Scientist: The target is a stress-response A/B barrel domain-containing protein from Aquisalinus: MMRFLAILTLIFAAPFTAANAEDEMYSHLVFFELTDKSDDAKQALIDGFETYLAPHDGILVYTASIRDESKQRDVNDLTFDVALTLVFESVAAQDAYQVTDAHKQFIEELSGNWASVRVFDSTIPAGSLTIIGGAETE

The starting minibinder is: DIKERIREFVEENFGDIKDESLREFIAEYVEGPIERSEEKILEALLKFLEDIAAKKEKYSPKQLRFYFI

Backbone model:
């Protein structure tokens, strides 16, 4: 009665090199609910974005937008008035943005009118930012 | 170790913090393990607390809640 010795092949897994997260682009989405929801107050917040936030180093995409009140399907979030979209070239650029004097001054000057704020922070996998048809408006 | 520097600074310069908003703000950043981005935020937090202790800076509950957004 001969039992075959099973040769156990040890597969050495190569050490898994963690991707450097600081090389990834970064998405920073902020949704503001205002106490005073007048058009002038919304514009003042957007002017604040443009004055204090948009000039930061490492921003690839900046938008400011106002909620479209005509969109009221069940899946539409109705709890915000103004949105800020920032895409940073790296995690490190977003980290530096959060601690600048300009960022602090923005909070000091504008936050008095914020009823609530929701922040969505996420990393952008390679190839997941594409700008399509960047035609200029004339 | 920056969290330990902040805790020591608070003990030496504020003692028992009676202001709930400030206490909760500090706790949000110094309780728990250090994560990738926390070192810059924690350095800025320490600077902010130093400025408060020196009476060079003021704060409100809303400003604390939104400080690092």
């Amino acid at each position: 009665m001969m039992r075959f010795l099973a040769i156990l092949t040890l597969i050495f897994a190569a050490p898994f090199t963690a991707a450097n997260a600081e090389d990834e682009m970064y998405s920073h989405l902020v949704f503001f609910e205002l106490t005073d929801k007048s058009d002038d107050a919304k514009q003042a917040l957007i002017d604040g974005f443009e004055t204090y936030l948009a000039p930061h180093d490492g921003i690839l995409v900046y938008t400011a937008s106002i909620r479209d009140e005509s969109k009221q399907r069940d899946v539409n979030d109705l709890t915000f008035d103004v949105a800020l979209t920032l895409v940073f070239e790296s995690v490190a650029a977003q980290d530096a943005y959060q601690v600048t004097d300009a960022h602090k001054q923005f909070i000091e000057e504008l936050s008095g009118n914020w009823a609530s704020v929701r922040v969505f922070d996420s990393t952008i996998p390679a190839g997941s930012l594409t700008i399509i048809g960047g035609a200029e408006t004339e | 170790d920056i969290k330990e520097r902040i805790r020591e600074f608070v003990e030496e310069n504020f003692g028992d913090i009676k202001d709930e908003s400030l206490r909760e703000f500090i706790a949000e950043y110094v309780e728990g393990p250090i994560e990738r981005s926390e070192e810059k935020i924690l350095e800025a937090l320490l600077k902010f607390l130093e400025d408060i202790a020196a009476k060079k800076e003021k704060y409100s509950p809303k400003q604390l809640r939104f400080y690092f957004i």

Where do they meet?

Colleague: Along the target's helical stretch from V91 to S111 and the neighbouring loop and strand residues W114 to V119. All structures and outcomes here are computed, not measured.

Scientist: If Y29H/R36H were the only difference from the start, would predicted binding stay the same?

Colleague: No, it increases, and this mutant becomes the parent sequence. H36 hydrogen-bonds to target D95, while position 29 has no steady contact before or after. The pose shifts, settling binder I41 and L45 against the target helix, so neither change can take sole credit.

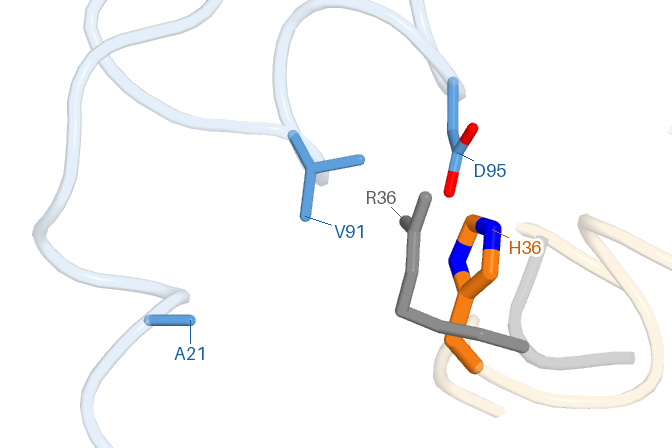
R36H near target V91 and D95, with the old side chain gray, the new one orange and target residues blue. Each close-up shows one of several predicted models, with close polar atoms joined by dashes; the description keeps to bonds found in a majority of the models.

Scientist: If the binder carried F48M/I69M, would it bind more strongly?

Colleague: No, it is predicted to weaken. M48 still touches target V99, but the terminal M69 trades the target's I107 and W114 for V117. Flexible methionines may fit less snugly than the residues they replace.

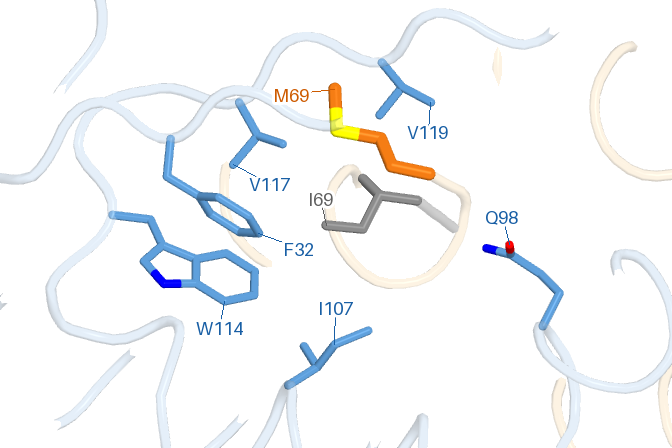
I69M with target I107, W114, V117 and V119.

Scientist: Explain what K62Y does.

Colleague: It impairs predicted binding. K62 hydrogen-bonds to the backbone of target W114 and A115, and with tyrosine the binder finds no reliable pose. A slender amine donor probably suits that exposed backbone better than a ring.

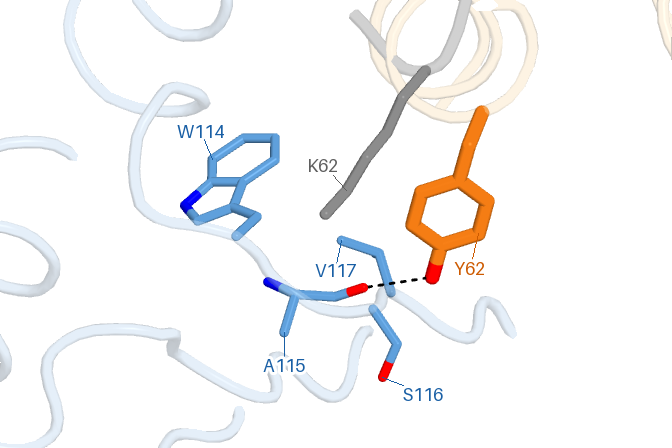
K62Y beside target W114 and A115.

Scientist: Is P33M/Y67F neutral?

Colleague: No, it is predicted to help, and both changes carry forward. M33, in helix 2, rests against target D95, where proline made no steady contact. F67 gives up tyrosine's hydrogen bond to target E108 but still lies against K104, I107 and E108. Added packing or a more regular helix could contribute.

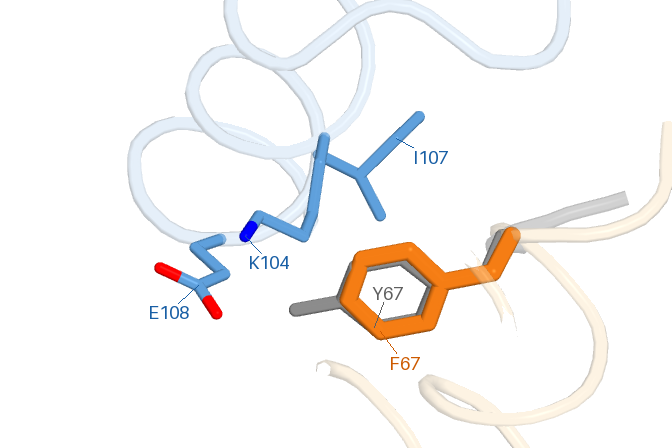
Y67F with target K104, I107 and E108.

Scientist: Tell me whether D51Y/F66Y gains or loses affinity.

Colleague: It loses a great deal in the prediction. Y51 keeps contact with target K104 and removes a like-charge pairing with D101, which sounds helpful. However, Y66 loses target S111, and binder K62 loses its bond to W114. The blame can't be assigned from this mutant alone.

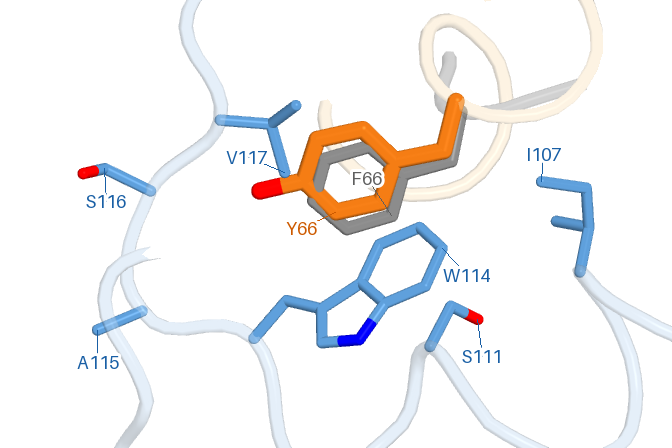
F66Y with target S111, W114 and V117.

Scientist: With I52V/F67Y as the only difference, would binding hold steady?

Colleague: No, it is predicted to drop sharply. V52 loses a glancing contact with target K104, Y67 keeps the same neighbours, and binder Q63 loses its bond to target S111. These small shifts hardly explain so large a drop.

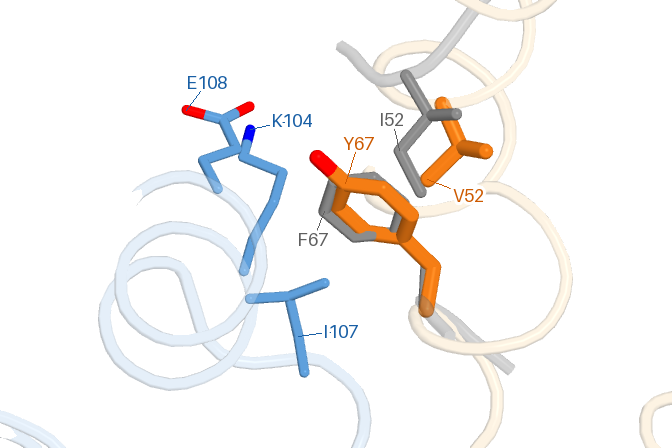
I52V/F67Y with target K104, I107 and E108.

Scientist: Would F48Q/F67K strengthen binding?

Colleague: No, predicted binding weakens greatly. Q48 gains a hydrogen bond to the backbone of target Q98 but leaves K104, and K67 only brushes target I107 and E108. Polar chains seem poor substitutes for rings that cover the greasy stem of K104.

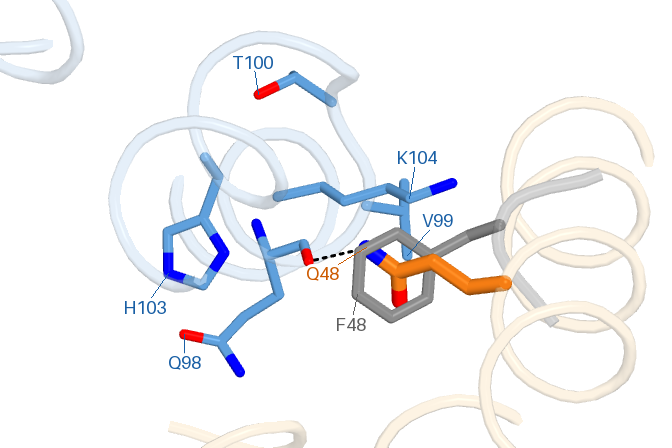
F48Q with target Q98, V99 and K104.

Scientist: What does A44L/F48Y do?

Colleague: It leaves predicted binding about unchanged, so the parent sequence stays. L44 sits more fully on target V99, and Y48 keeps the ring's packing while hydrogen-bonding to target H103. The extra contacts bring no net benefit.

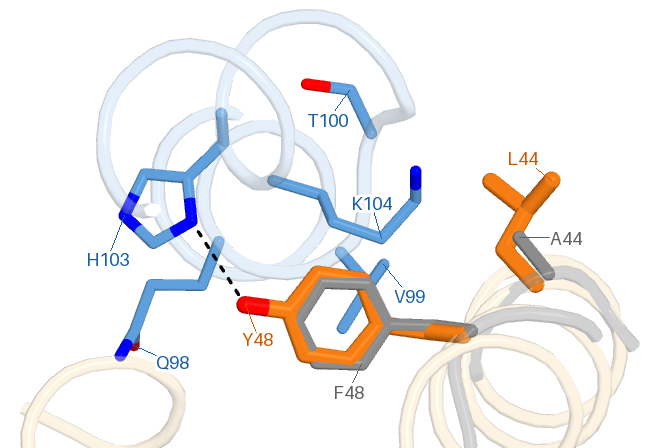
A44L/F48Y with target V99, H103 and K104.

Scientist: Is H29Y/F66Y a neutral change?

Colleague: No, it is beneficial in the model and becomes the parent sequence. Y29 grazes target Q98 and V99, while Y66 adds I107 to its contacts with S111, W114 and V117. This suggests D51Y caused the earlier loss, although position 29 differs too.

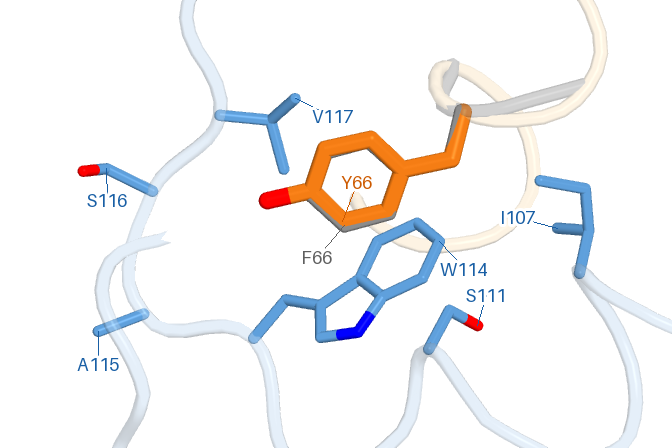
F66Y with target I107, S111, W114 and V117, the old binder overlaid on the new pose.

Scientist: Does A44I/Y66F gain or lose affinity?

Colleague: It loses predicted affinity. I44 presses on target V99, but F66 lets go of I107, and binder H36 and I41 lose contacts around target A92 to A96. Either the missing hydroxyl or the branched bulk at 44 could be responsible.

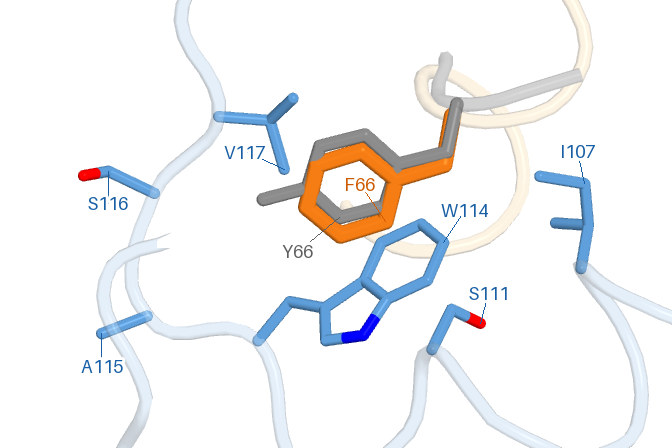
Y66F with target I107, S111, W114 and V117.

Scientist: If F67V were the only difference, would binding remain the same?

Colleague: No, it is predicted to fall steeply. Phenylalanine in helix 4 spans target K104, I107 and E108, whereas valine reaches only I107. Being hydrophobic is apparently insufficient without the ring's breadth.

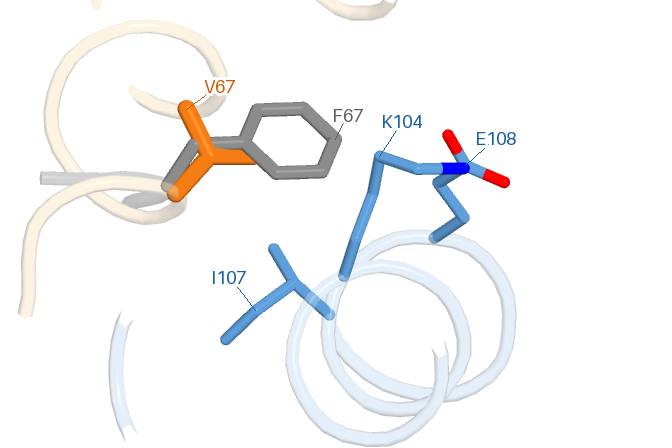
F67V with target K104, I107 and E108.

Scientist: If the binder carried S37I/I69H, would it bind more tightly?

Colleague: No, the model has it weakening. Loop residue 37 swaps a hydrogen bond to target D95 for packing, and H69 loses the strand's V117 and V119. Each change plausibly mismatches its surroundings: grease against an acid, and a polar ring by valines.

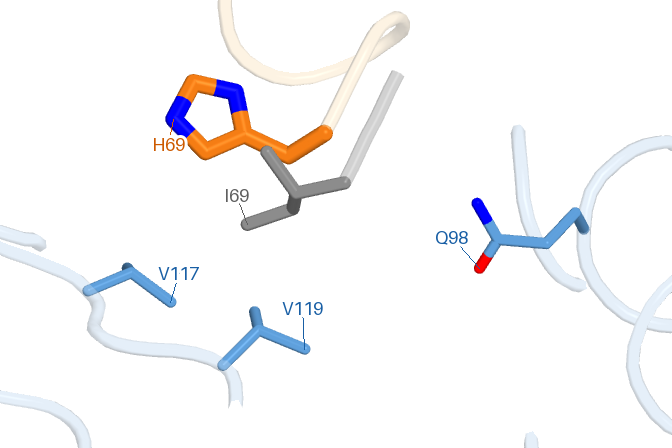
I69H with target Q98, V117 and V119.

Scientist: Explain the effect of Y66W.

Colleague: Predicted binding is essentially unchanged, and tyrosine stays. Tryptophan keeps target S111, W114 and V117 and trades I107 for S116, while binder K62 loses its bond to W114. There seems to be room for a larger ring, but no reward.

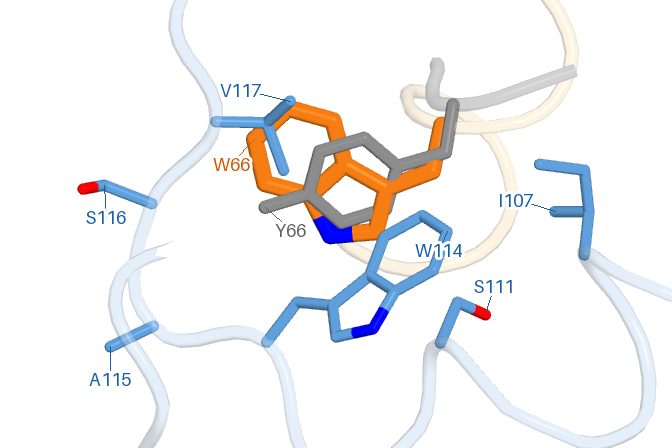
Y66W with target S111, W114, S116 and V117.

Scientist: Is E31K/I41W neutral?

Colleague: No, it is predicted to be detrimental. Position 31 has no steady contact either way. I41, in helix 3, nestles among target A92, D95 and A96, but tryptophan retains only A96. It may be too bulky, though the charge reversal could also matter.

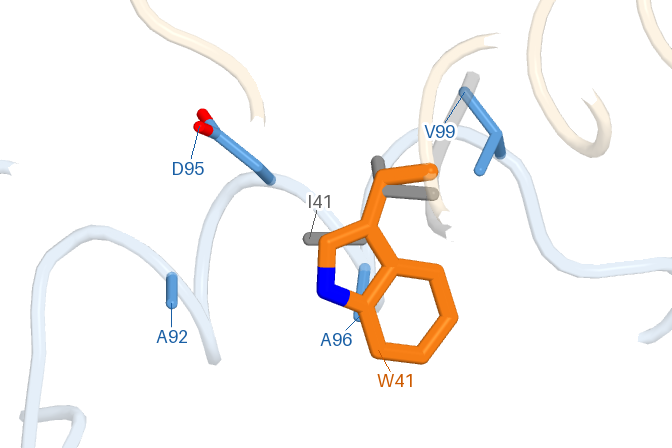
I41W with target A92, D95 and A96.

Scientist: Tell me which way E28A/L45H moves affinity.

Colleague: Far down, by the prediction. Position 28 makes no steady target contact. H45 still meets target V99, but binder I41 and F48 lose A92 and K104 respectively. A polar ring on that valine may unsettle helix 3.

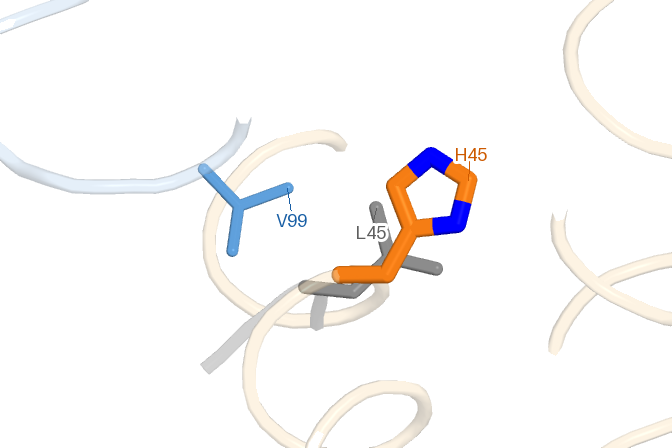
L45H with target V99.

Scientist: With H36R alone, would binding stay the same?

Colleague: No, predicted binding rises, and this becomes the parent sequence. Histidine's hydrogen bond to target D95 gives way to a salt bridge plus packing, which apparently outweighs binder S37 and I41 losing D95. In the starting pose arginine made no such bridge, so its value seems to depend on placement.

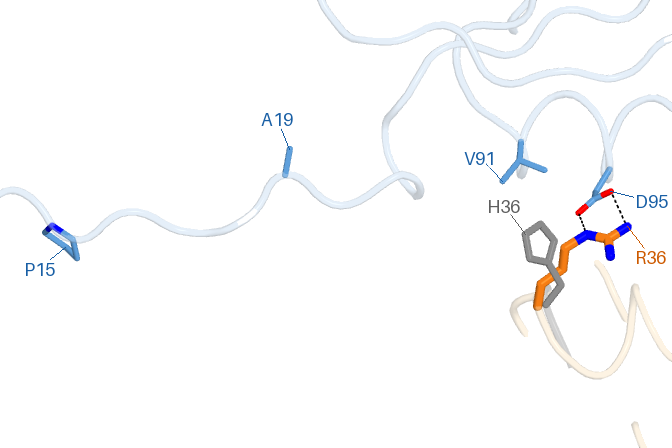
H36R with target V91 and D95.

Scientist: Would A44G make binding stronger?

Colleague: No, it is expected to stay about the same, so alanine remains. Both residues merely skim target V99, suggesting the methyl group contributes little.

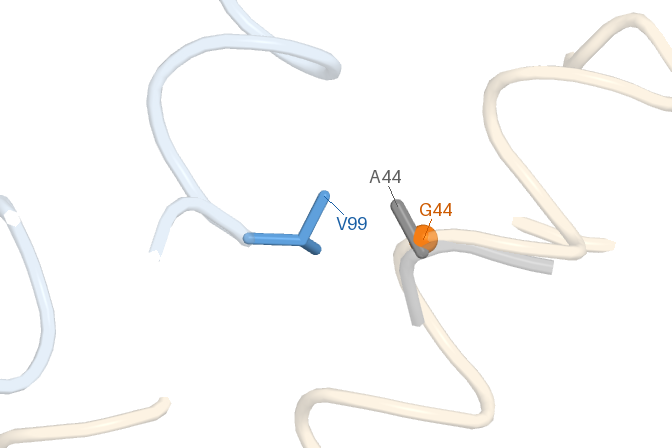
A44G with target V99.

Scientist: What does K55G/F68N do to binding?

Colleague: It severely impairs predicted binding. G55 loses lysine's salt bridge to target E108, along with a like-charge pairing with K104, and may loosen helix 3. N68 gains a backbone hydrogen bond to target Q98, which phenylalanine only brushed, but that evidently doesn't compensate.

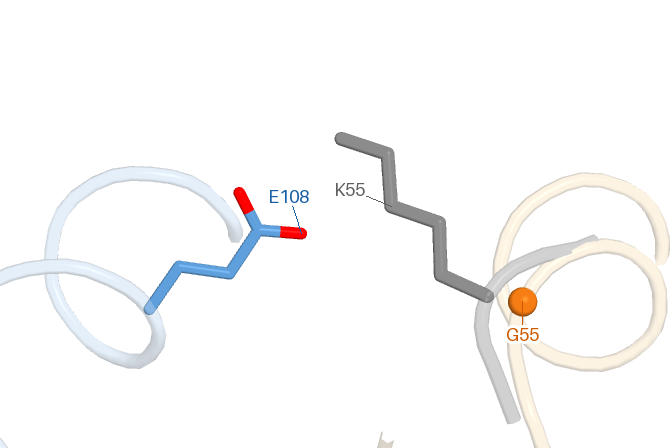
K55G with target E108.

Scientist: Which design is best overall?

Colleague: The one from the H36R step, predicted to bind far better than the start, with a confidently modelled interface. Positions 29 and 36 are back to their original residues, leaving P33M/F66Y/Y67F: DIKERIREFVEENFGDIKDESLREFIAEYVEGMIERSEEKILEALLKFLEDIAAKKEKYSPKQLRYFFI

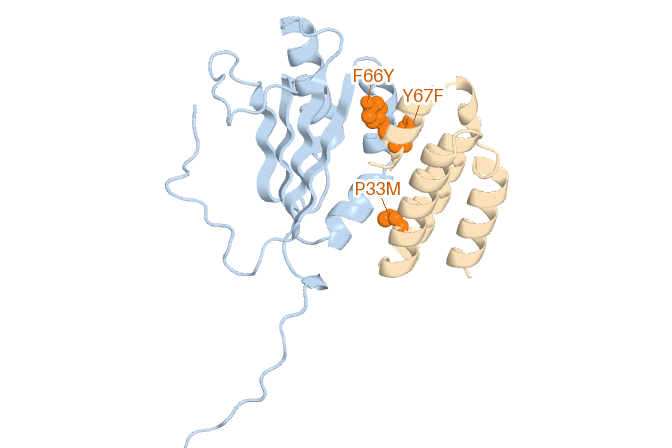
The final complex, with the target pale blue, the binder pale orange and side chains differing from the start as orange spheres.

Scientist: So what does this target want from a binder?

Colleague: The predictions favor a hydrophobic face along the target helix: binder I41 on A92 and A96, L45 on V99, an aromatic ring at 48 over V99 and K104, and F67 across K104, I107 and E108. Toward the target strand, they favor tyrosine or tryptophan at 66 against W114 and V117, and I69 on V117 and V119. Around that face, binder R36 pairs with target D95, with M33 packed alongside, K55 pairs with E108, and K62 bonds to the backbone of W114 and A115.

The clearest things to avoid are a small side chain at 67 and tyrosine at 62. Polar residues at 45, 48 or 69, bulky rings at 41 or 51, and glycine at 55 also look unfavorable, though each appears only alongside another change.